# Designing a minibinder for a PPOX class enzyme

The target is a PPOX class probable F420-dependent enzyme from Streptosporangiales.

Target sequence: MGKLNEDAKELLRRPIHGWATTVRSDGSLHNTVVWVDVDGDDVVFNTALGRVKDRNLRADPRVSVSVLDPENAFHLVSVSGTAKLEEEGADEVIDRLAKKYLGVDTYPYRQPGEERVTVRVTPEQVVYSPGR

Starting binder sequence: SAASMRQFQRLYEEAMARSPTPEDGLSRLNDAVLRNFVGRELYEAAAMIFDLQIILRHEPNPEAADRKMREAIRERIREERERDRANGIDPDQ

Predicted structure:
Amino acid sequence: MGKLNEDAKELLRRPIHGWATTVRSDGSLHNTVVWVDVDGDDVVFNTALGRVKDRNLRADPRVSVSVLDPENAFHLVSVSGTAKLEEEGADEVIDRLAKKYLGVDTYPYRQPGEERVTVRVTPEQVVYSPGR
Amino acid sequence: SAASMRQFQRLYEEAMARSPTPEDGLSRLNDAVLRNFVGRELYEAAAMIFDLQIILRHEPNPEAADRKMREAIRERIREERERDRANGIDPDQ
């Protein structure tokens, strides 16, 4: 099966925006920009309860996450797999992502009543282009 | 660069014009960006889309959200024009 090698993980650890693709109830695709990170062999990103991604993944856990190197158009990673939605610990995850991408200790864009959800993607297929 | 952000602005306008809601518009914009940008320009466009997503989440009135997103794009273009000049690039190319 596809697993992330260390070069792919290194790219995913960079503060580069990624794209997450999820499947709508009518079979069409929904694609949004996300912050991403690696946790062990998994790719993680974070959303909020009730968002389109959250609703799509609860109905159909198939997900794709892609990150492209801004300095090399041929250096990229694309991961497809099955999502696990984790509500416990999700506030800490979005805070760590805010630290990675913005350099701040806490996520500054929370709204009243917002509940964070971590999306954990176990890779089933990995495309890694080293750009060389 | 100012040129790449002006292209982003045109894609934004096309996406919003074809969409019944700003949410659908940003989804359409994201697809257009993936088709039209590569490398550093794609990265910069992705970062801009992320910022627009934040604006949309924080402004419940769709017309006000559109207005704020357009202003954010214009501001980014102004910033890119200044960066271009500092690097000896004609910002009006």
């Amino acid at each position: 099966m596809g697993k992330l090698n260390e070069d792919a993980k290194e790219l995913l650890r960079r503060p580069i925006h990624g794209w997450a693709t999820t499947v709508r109830s009518d079979g069409s695709l929904h694609n949004t920009v996300v912050w991403v990170d690696v946790d062990g062999d998994d790719v993680v990103f974070n959303t909020a309860l009730g968002r389109v991604k959250d609703r799509n993944l609860r109905a159909d856990p198939r997900v794709s996450v892609s990150v492209l190197d801004p300095e090399n158009a041929f250096h990229l990673v694309s991961v497809s797999g099955t999502a696990k939605l984790e509500e416990e610990g999700a506030d800490e995850v979005i805070d760590r992502l805010a630290k990675k991408y913005l350099g701040v200790d806490t996520y500054p864009y929370r709204q009243p009543g917002e509940e964070r959800v971590t999306v954990r993607v176990t890779p089933e297929q990995v495309v890694y282009s080293p750009g060389r | 660069s100012a040129a790449s952000m002006r292209q982003f602005q045109r894609l934004y306008e096309e996406a919003m014009a074809r969409s019944p809601t700003p949410e659908d518009g940003l989804s359409r914009l994201n697809d257009a960006v993936l088709r039209n940008f590569v490398g550093r320009e794609l990265y910069e466009a992705a970062a801009m889309i992320f910022d627009l997503q934040i604006i949309l989440r924080h402004e419940p009135n769709p017309e006000a959200a559109d207005r704020k997103m357009r202003e954010a794009i214009r501001e980014r273009i102004r910033e890119e024009r200044e960066r271009d000049r500092a690097n000896g690039i004609d910002p009006d190319q």

All structures, and all effects of substitutions on binding, are computed rather than measured.

## Helix 3 beside target W19, V33 and P70

Binder A46, in helix 3, rests against target W19. What does A46W do?

Prediction: The effect is strongly negative, and the starting design remains the baseline. The variant cannot be placed reliably on the target, so its contacts are unknown. Tryptophan's double ring may be too large for this space.

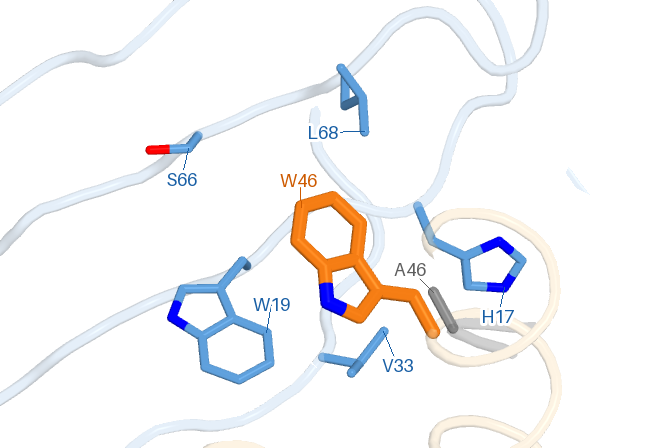
A46W near target H17, W19, V33 and L68, with the old side chain in gray, the new one in orange and target residues in blue. Only one of the repeated predictions is pictured each time, with dashes for its possible hydrogen bonds; only those that persist from model to model count as bonds in the text.

Binder R40, also in helix 3, forms a backbone-to-backbone hydrogen bond with target P70 and a salt bridge with target E71. How does R40I fare?

Prediction: The effect is neutral, and the baseline keeps R40. Isoleucine loses the salt bridge but preserves the backbone bond and leans against P70, suggesting that the charge pair is dispensable.

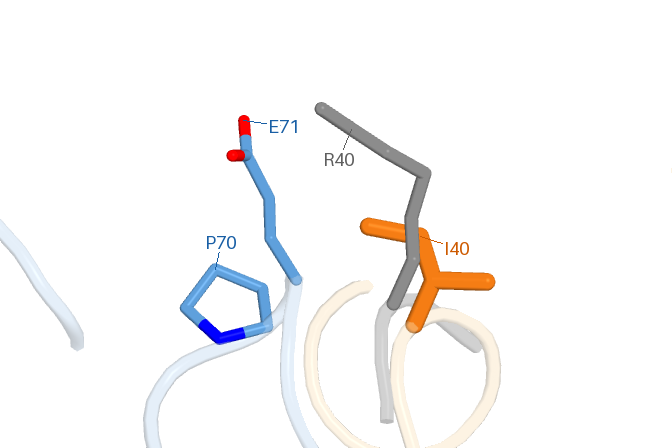
R40I with target P70 and E71.

Binder I49, in helix 3, touches target V33. What follows from I49F?

Prediction: A negative effect, so I49 stays. No dependable bound arrangement emerges to explain it, though a rigid aromatic ring may fit beside the valine less well than a smaller, branched side chain.

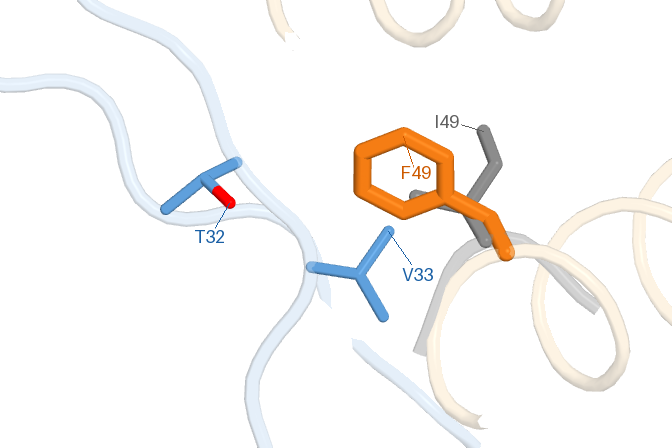
I49F with target T32 and V33.

What if R40H replaces the binder arginine that bonds with target P70 and E71?

Prediction: Modelled binding is essentially unchanged, as is the baseline. Histidine holds the backbone hydrogen bond and lies against P70, without a salt bridge. A bond between backbones needs no particular side chain, which may explain the tolerance.

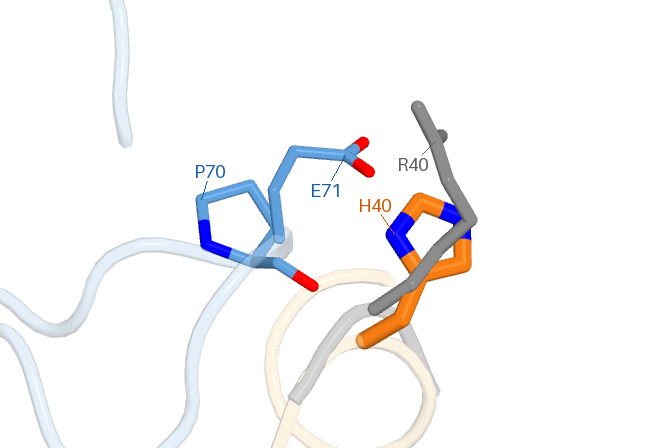
R40H beside target P70 and E71.

Back at the binder alanine facing target W19, what is the result of A46F?

Prediction: The substitution is neutral and is not carried forward. Phenylalanine touches target W19 and V33. Binder D24 gains a salt bridge to target R24, and binder S27 and D31 gain hydrogen bonds to target N31. Meanwhile, W19 loses its hydrogen bond with binder N30 and its contact with binder L42. The interface seems to accommodate a single ring by trading contacts.

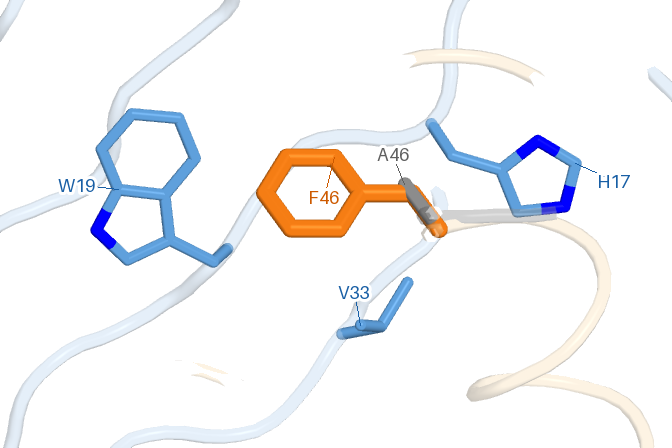
A46F with target H17, W19 and V33.

R40L puts a nonpolar side chain where the binder meets target P70 and E71. How does it compare?

Prediction: There is no appreciable effect, and R40 remains. Leucine retains only the backbone bond to P70, so neither the salt bridge nor extra contact with the proline appears necessary.

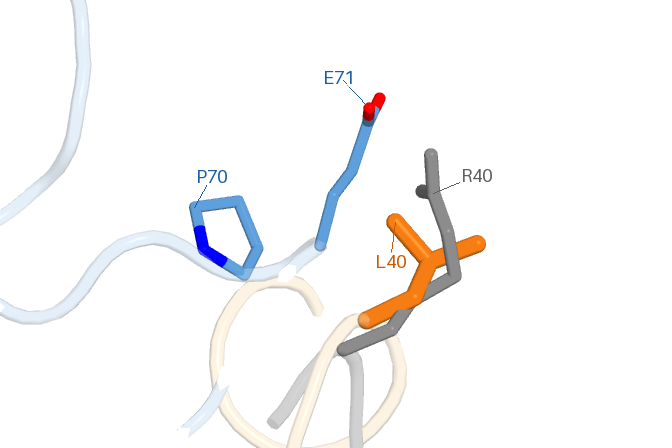
R40L next to target P70 and E71.

## Helix 3 at the target's R51 loop

Binder R57 touches target R51, lies near the positive charges of target R51 and K53, and makes a hydrogen bond involving backbone with target Q111. What happens with R57D?

Prediction: The effect is strongly positive, and this variant becomes the baseline. Aspartate stays against R51 and forms a salt bridge with it, while the Q111 bond disappears. Binder Q53 also gains contact with target T32. Turning charge repulsion into attraction is the likely source of the gain.

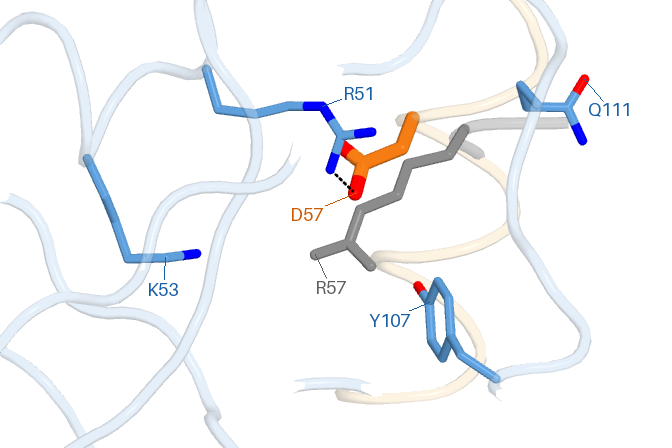
R57D with target R51, K53, Y107 and Q111.

Binder D57 now touches target R51 and pairs with its charge. What does D57F bring?

Prediction: The effect is negative, so D57 is retained. Phenylalanine still lies against R51 but cannot form a salt bridge. This suggests that the opposite charge contributes something beyond relief from repulsion.

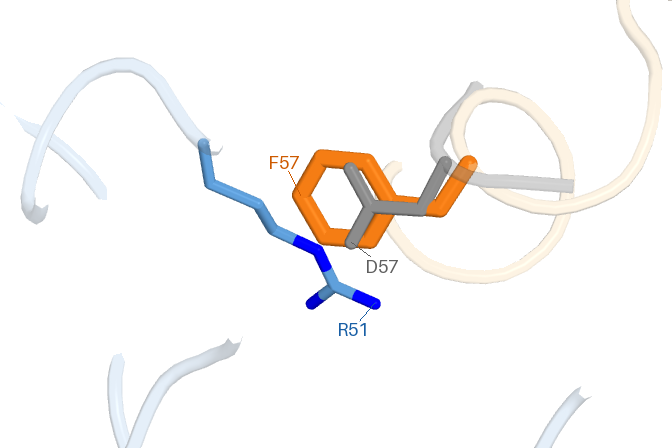
D57F beside target R51.

## The middle of helix 3

Binder F50 nestles among target H17, V33, V34 and W35. How does the design respond to F50W?

Prediction: The response is neutral, leaving F50 in the baseline. Tryptophan keeps H17, V33 and W35 as neighbours and exchanges V34 for target Y109, while binder A46 loses a contact with V33. The site apparently has room for a larger aromatic group but does not reward it.

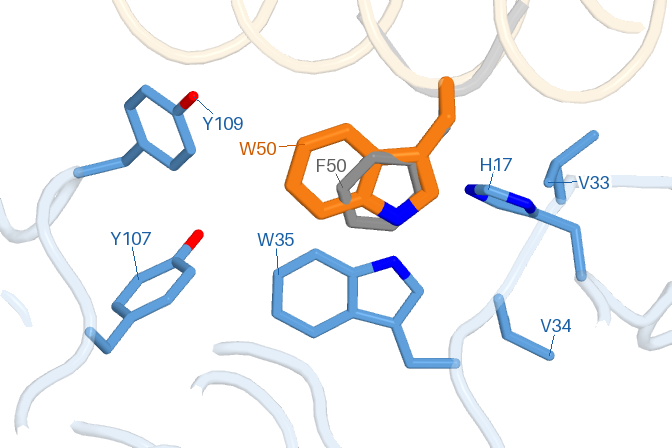
F50W among target H17, V33, V34, W35 and Y109.

What if F50A removes the binder's ring from between target H17, V33, V34 and W35?

Prediction: A large negative effect keeps F50 in place. The binder's position on the target becomes uncertain. Alanine probably leaves empty a space that the ring filled, giving up buried nonpolar surface.

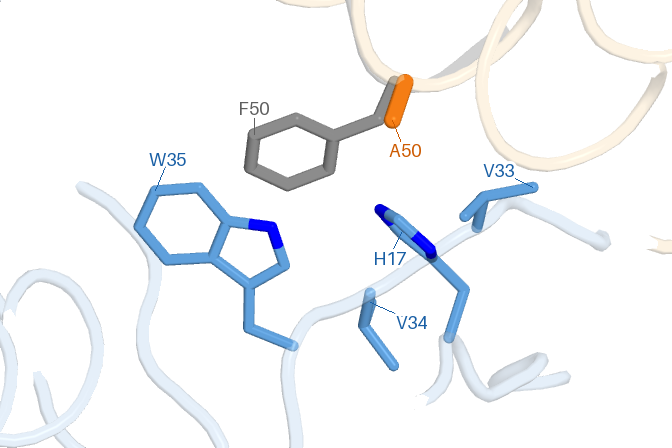
F50A with target H17, V33, V34 and W35.

F50M offers those same target residues a flexible nonpolar chain in place of the binder's ring. What is the outcome?

Prediction: Strongly negative, and the baseline stands. Methionine reaches the same neighbours as phenylalanine. Binder Q53 no longer fits closely against target T32 and V33, while binder S27 gains a hydrogen bond to target R24. The contacts at position 50 do not explain the loss, but a flat aromatic face may suit H17 and W35 in a way methionine cannot.

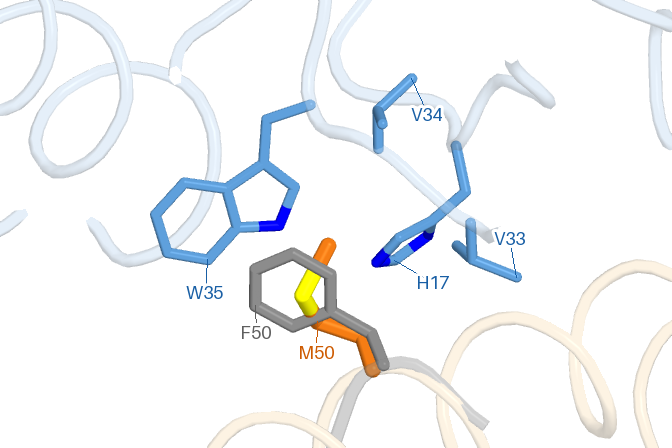
F50M amid target H17, V33, V34 and W35.

Binder M48 has no consistent contact with the target. What does M48R change?

Prediction: The effect is negligible, and M48 stays. Arginine finds no lasting partner on the target either, presumably because this position points away from the interface.

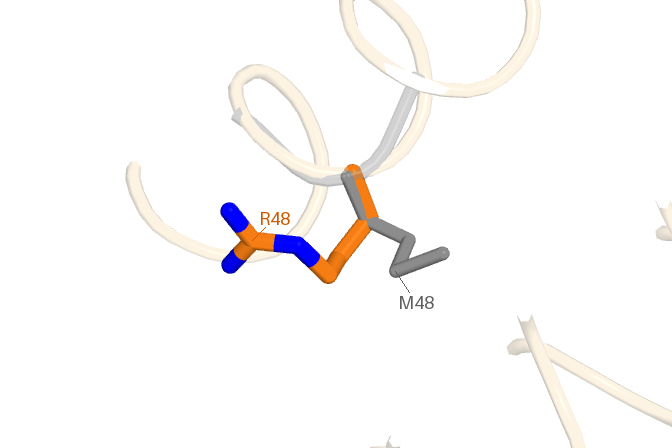
M48R, with no target residue near enough to be drawn.

Binder Q53 sits against target T32 and V33 and hydrogen bonds to the V33 backbone. How does Q53D perform?

Prediction: Its effect is strongly negative, so Q53 is kept. Aspartate loses these interactions and only grazes target K53. It is shorter than glutamine and lacks the amide hydrogen bond donor, so it probably cannot engage the strand's backbone. The nearby positive charge does not appear to compensate.

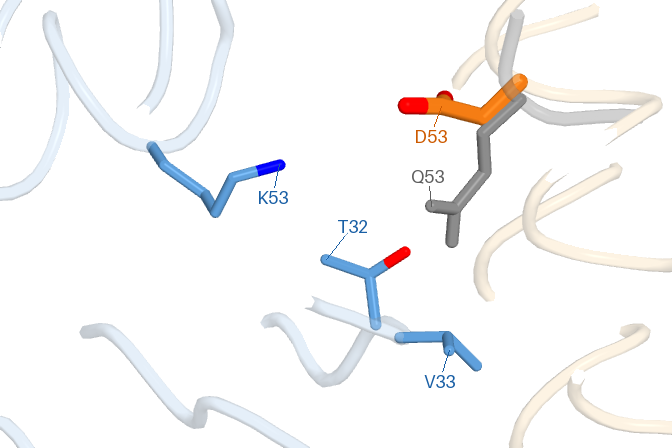
Binder Q53D with target T32, V33 and K53.

## Helices 2 and 3 around target W19 and P70

Binder N30, in helix 2, touches target W19 and N31, with hydrogen bonds to W19 and to the N31 backbone. What comes of N30A?

Prediction: A large positive effect, and A30 joins D57 in the baseline. Alanine gives up the hydrogen bonds but still touches W19 and N31. Binder I49 now reaches W19, while binder A46 loses contact with target V33 and binder Q53 with target T32. The smaller side chain may let nonpolar groups settle around W19. Asparagine's bonds may also have failed to repay the cost of removing its amide from water.

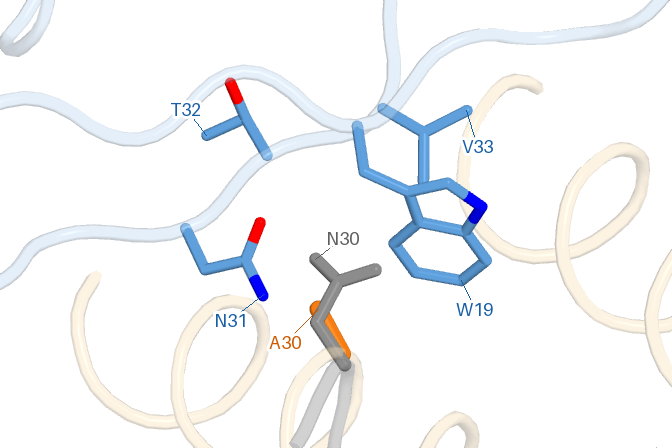
N30A with target W19, N31, T32 and V33.

Binder R40 still bonds to the backbone of target P70 and pairs with target E71. What does reversing its charge with R40E do?

Prediction: The effect is neutral, and the substitution is not adopted. The backbone bond persists, although glutamate now sits near the like charge of E71. Water may screen these side chains, which would explain why charge matters so little here.

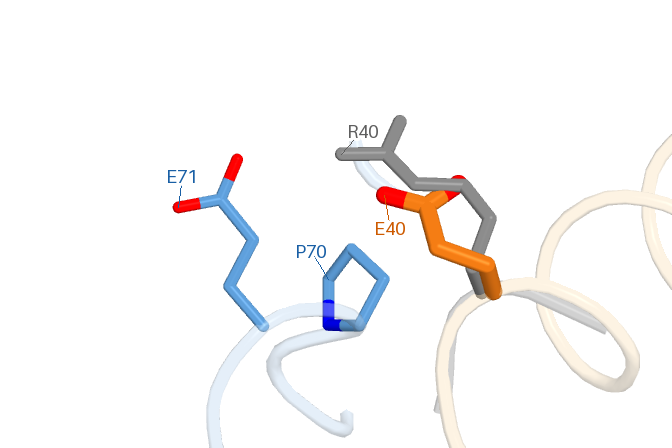
R40E near target P70 and E71.

Binder I49 now touches both target W19 and V33. Where does I49P lead?

Prediction: To a strongly negative effect, so the baseline holds. Proline touches only V33. Binder A30 loses contact with target N31, and binder Q53 loses its hydrogen bond to the V33 backbone. Proline lacks the backbone NH that a helix relies on, so it probably distorts helix 3 and displaces neighbouring residues.

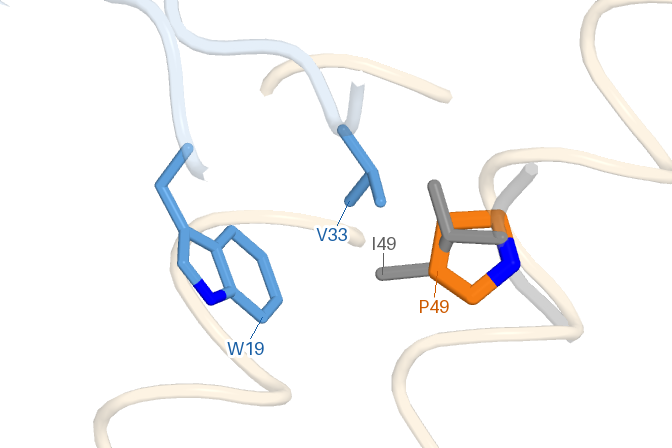
I49P with target W19 and V33.

## The whole interface

The best design carries N30A and R57D. It is predicted to bind far better than the starting design, and its interface is modelled with confidence.

Final binder sequence: SAASMRQFQRLYEEAMARSPTPEDGLSRLADAVLRNFVGRELYEAAAMIFDLQIILDHEPNPEAADRKMREAIRERIREERERDRANGIDPDQ

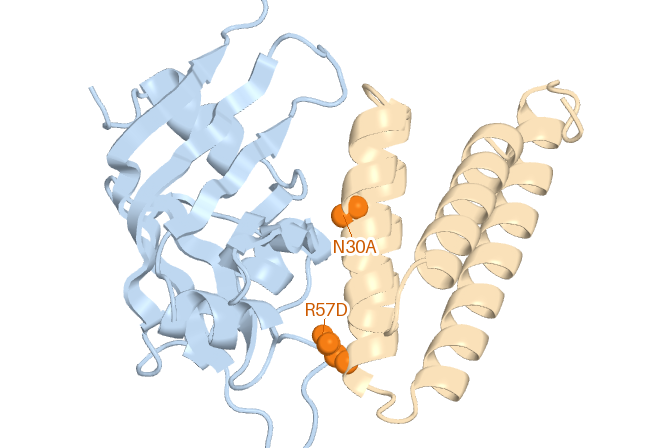
The final complex, with the target in pale blue, the binder in pale orange and the side chains changed by N30A and R57D as orange spheres.

The predictions favor a binder whose helix 3 presents an aromatic ring at position 50 to target H17, V33 and W35, a glutamine at 53 to the target's V33 backbone, and an aspartate at 57 to target R51. Around target W19, they favor alanine at binder position 30 and isoleucine at 49, with alanine sufficient at 46. Binder position 40 accepts varied side chains while keeping its backbone bond, and position 48 tolerates arginine.

On the binder, the predictions argue against tryptophan at 46, phenylalanine or proline at 49, losing the ring at 50, aspartate at 53, and a positive charge at 57.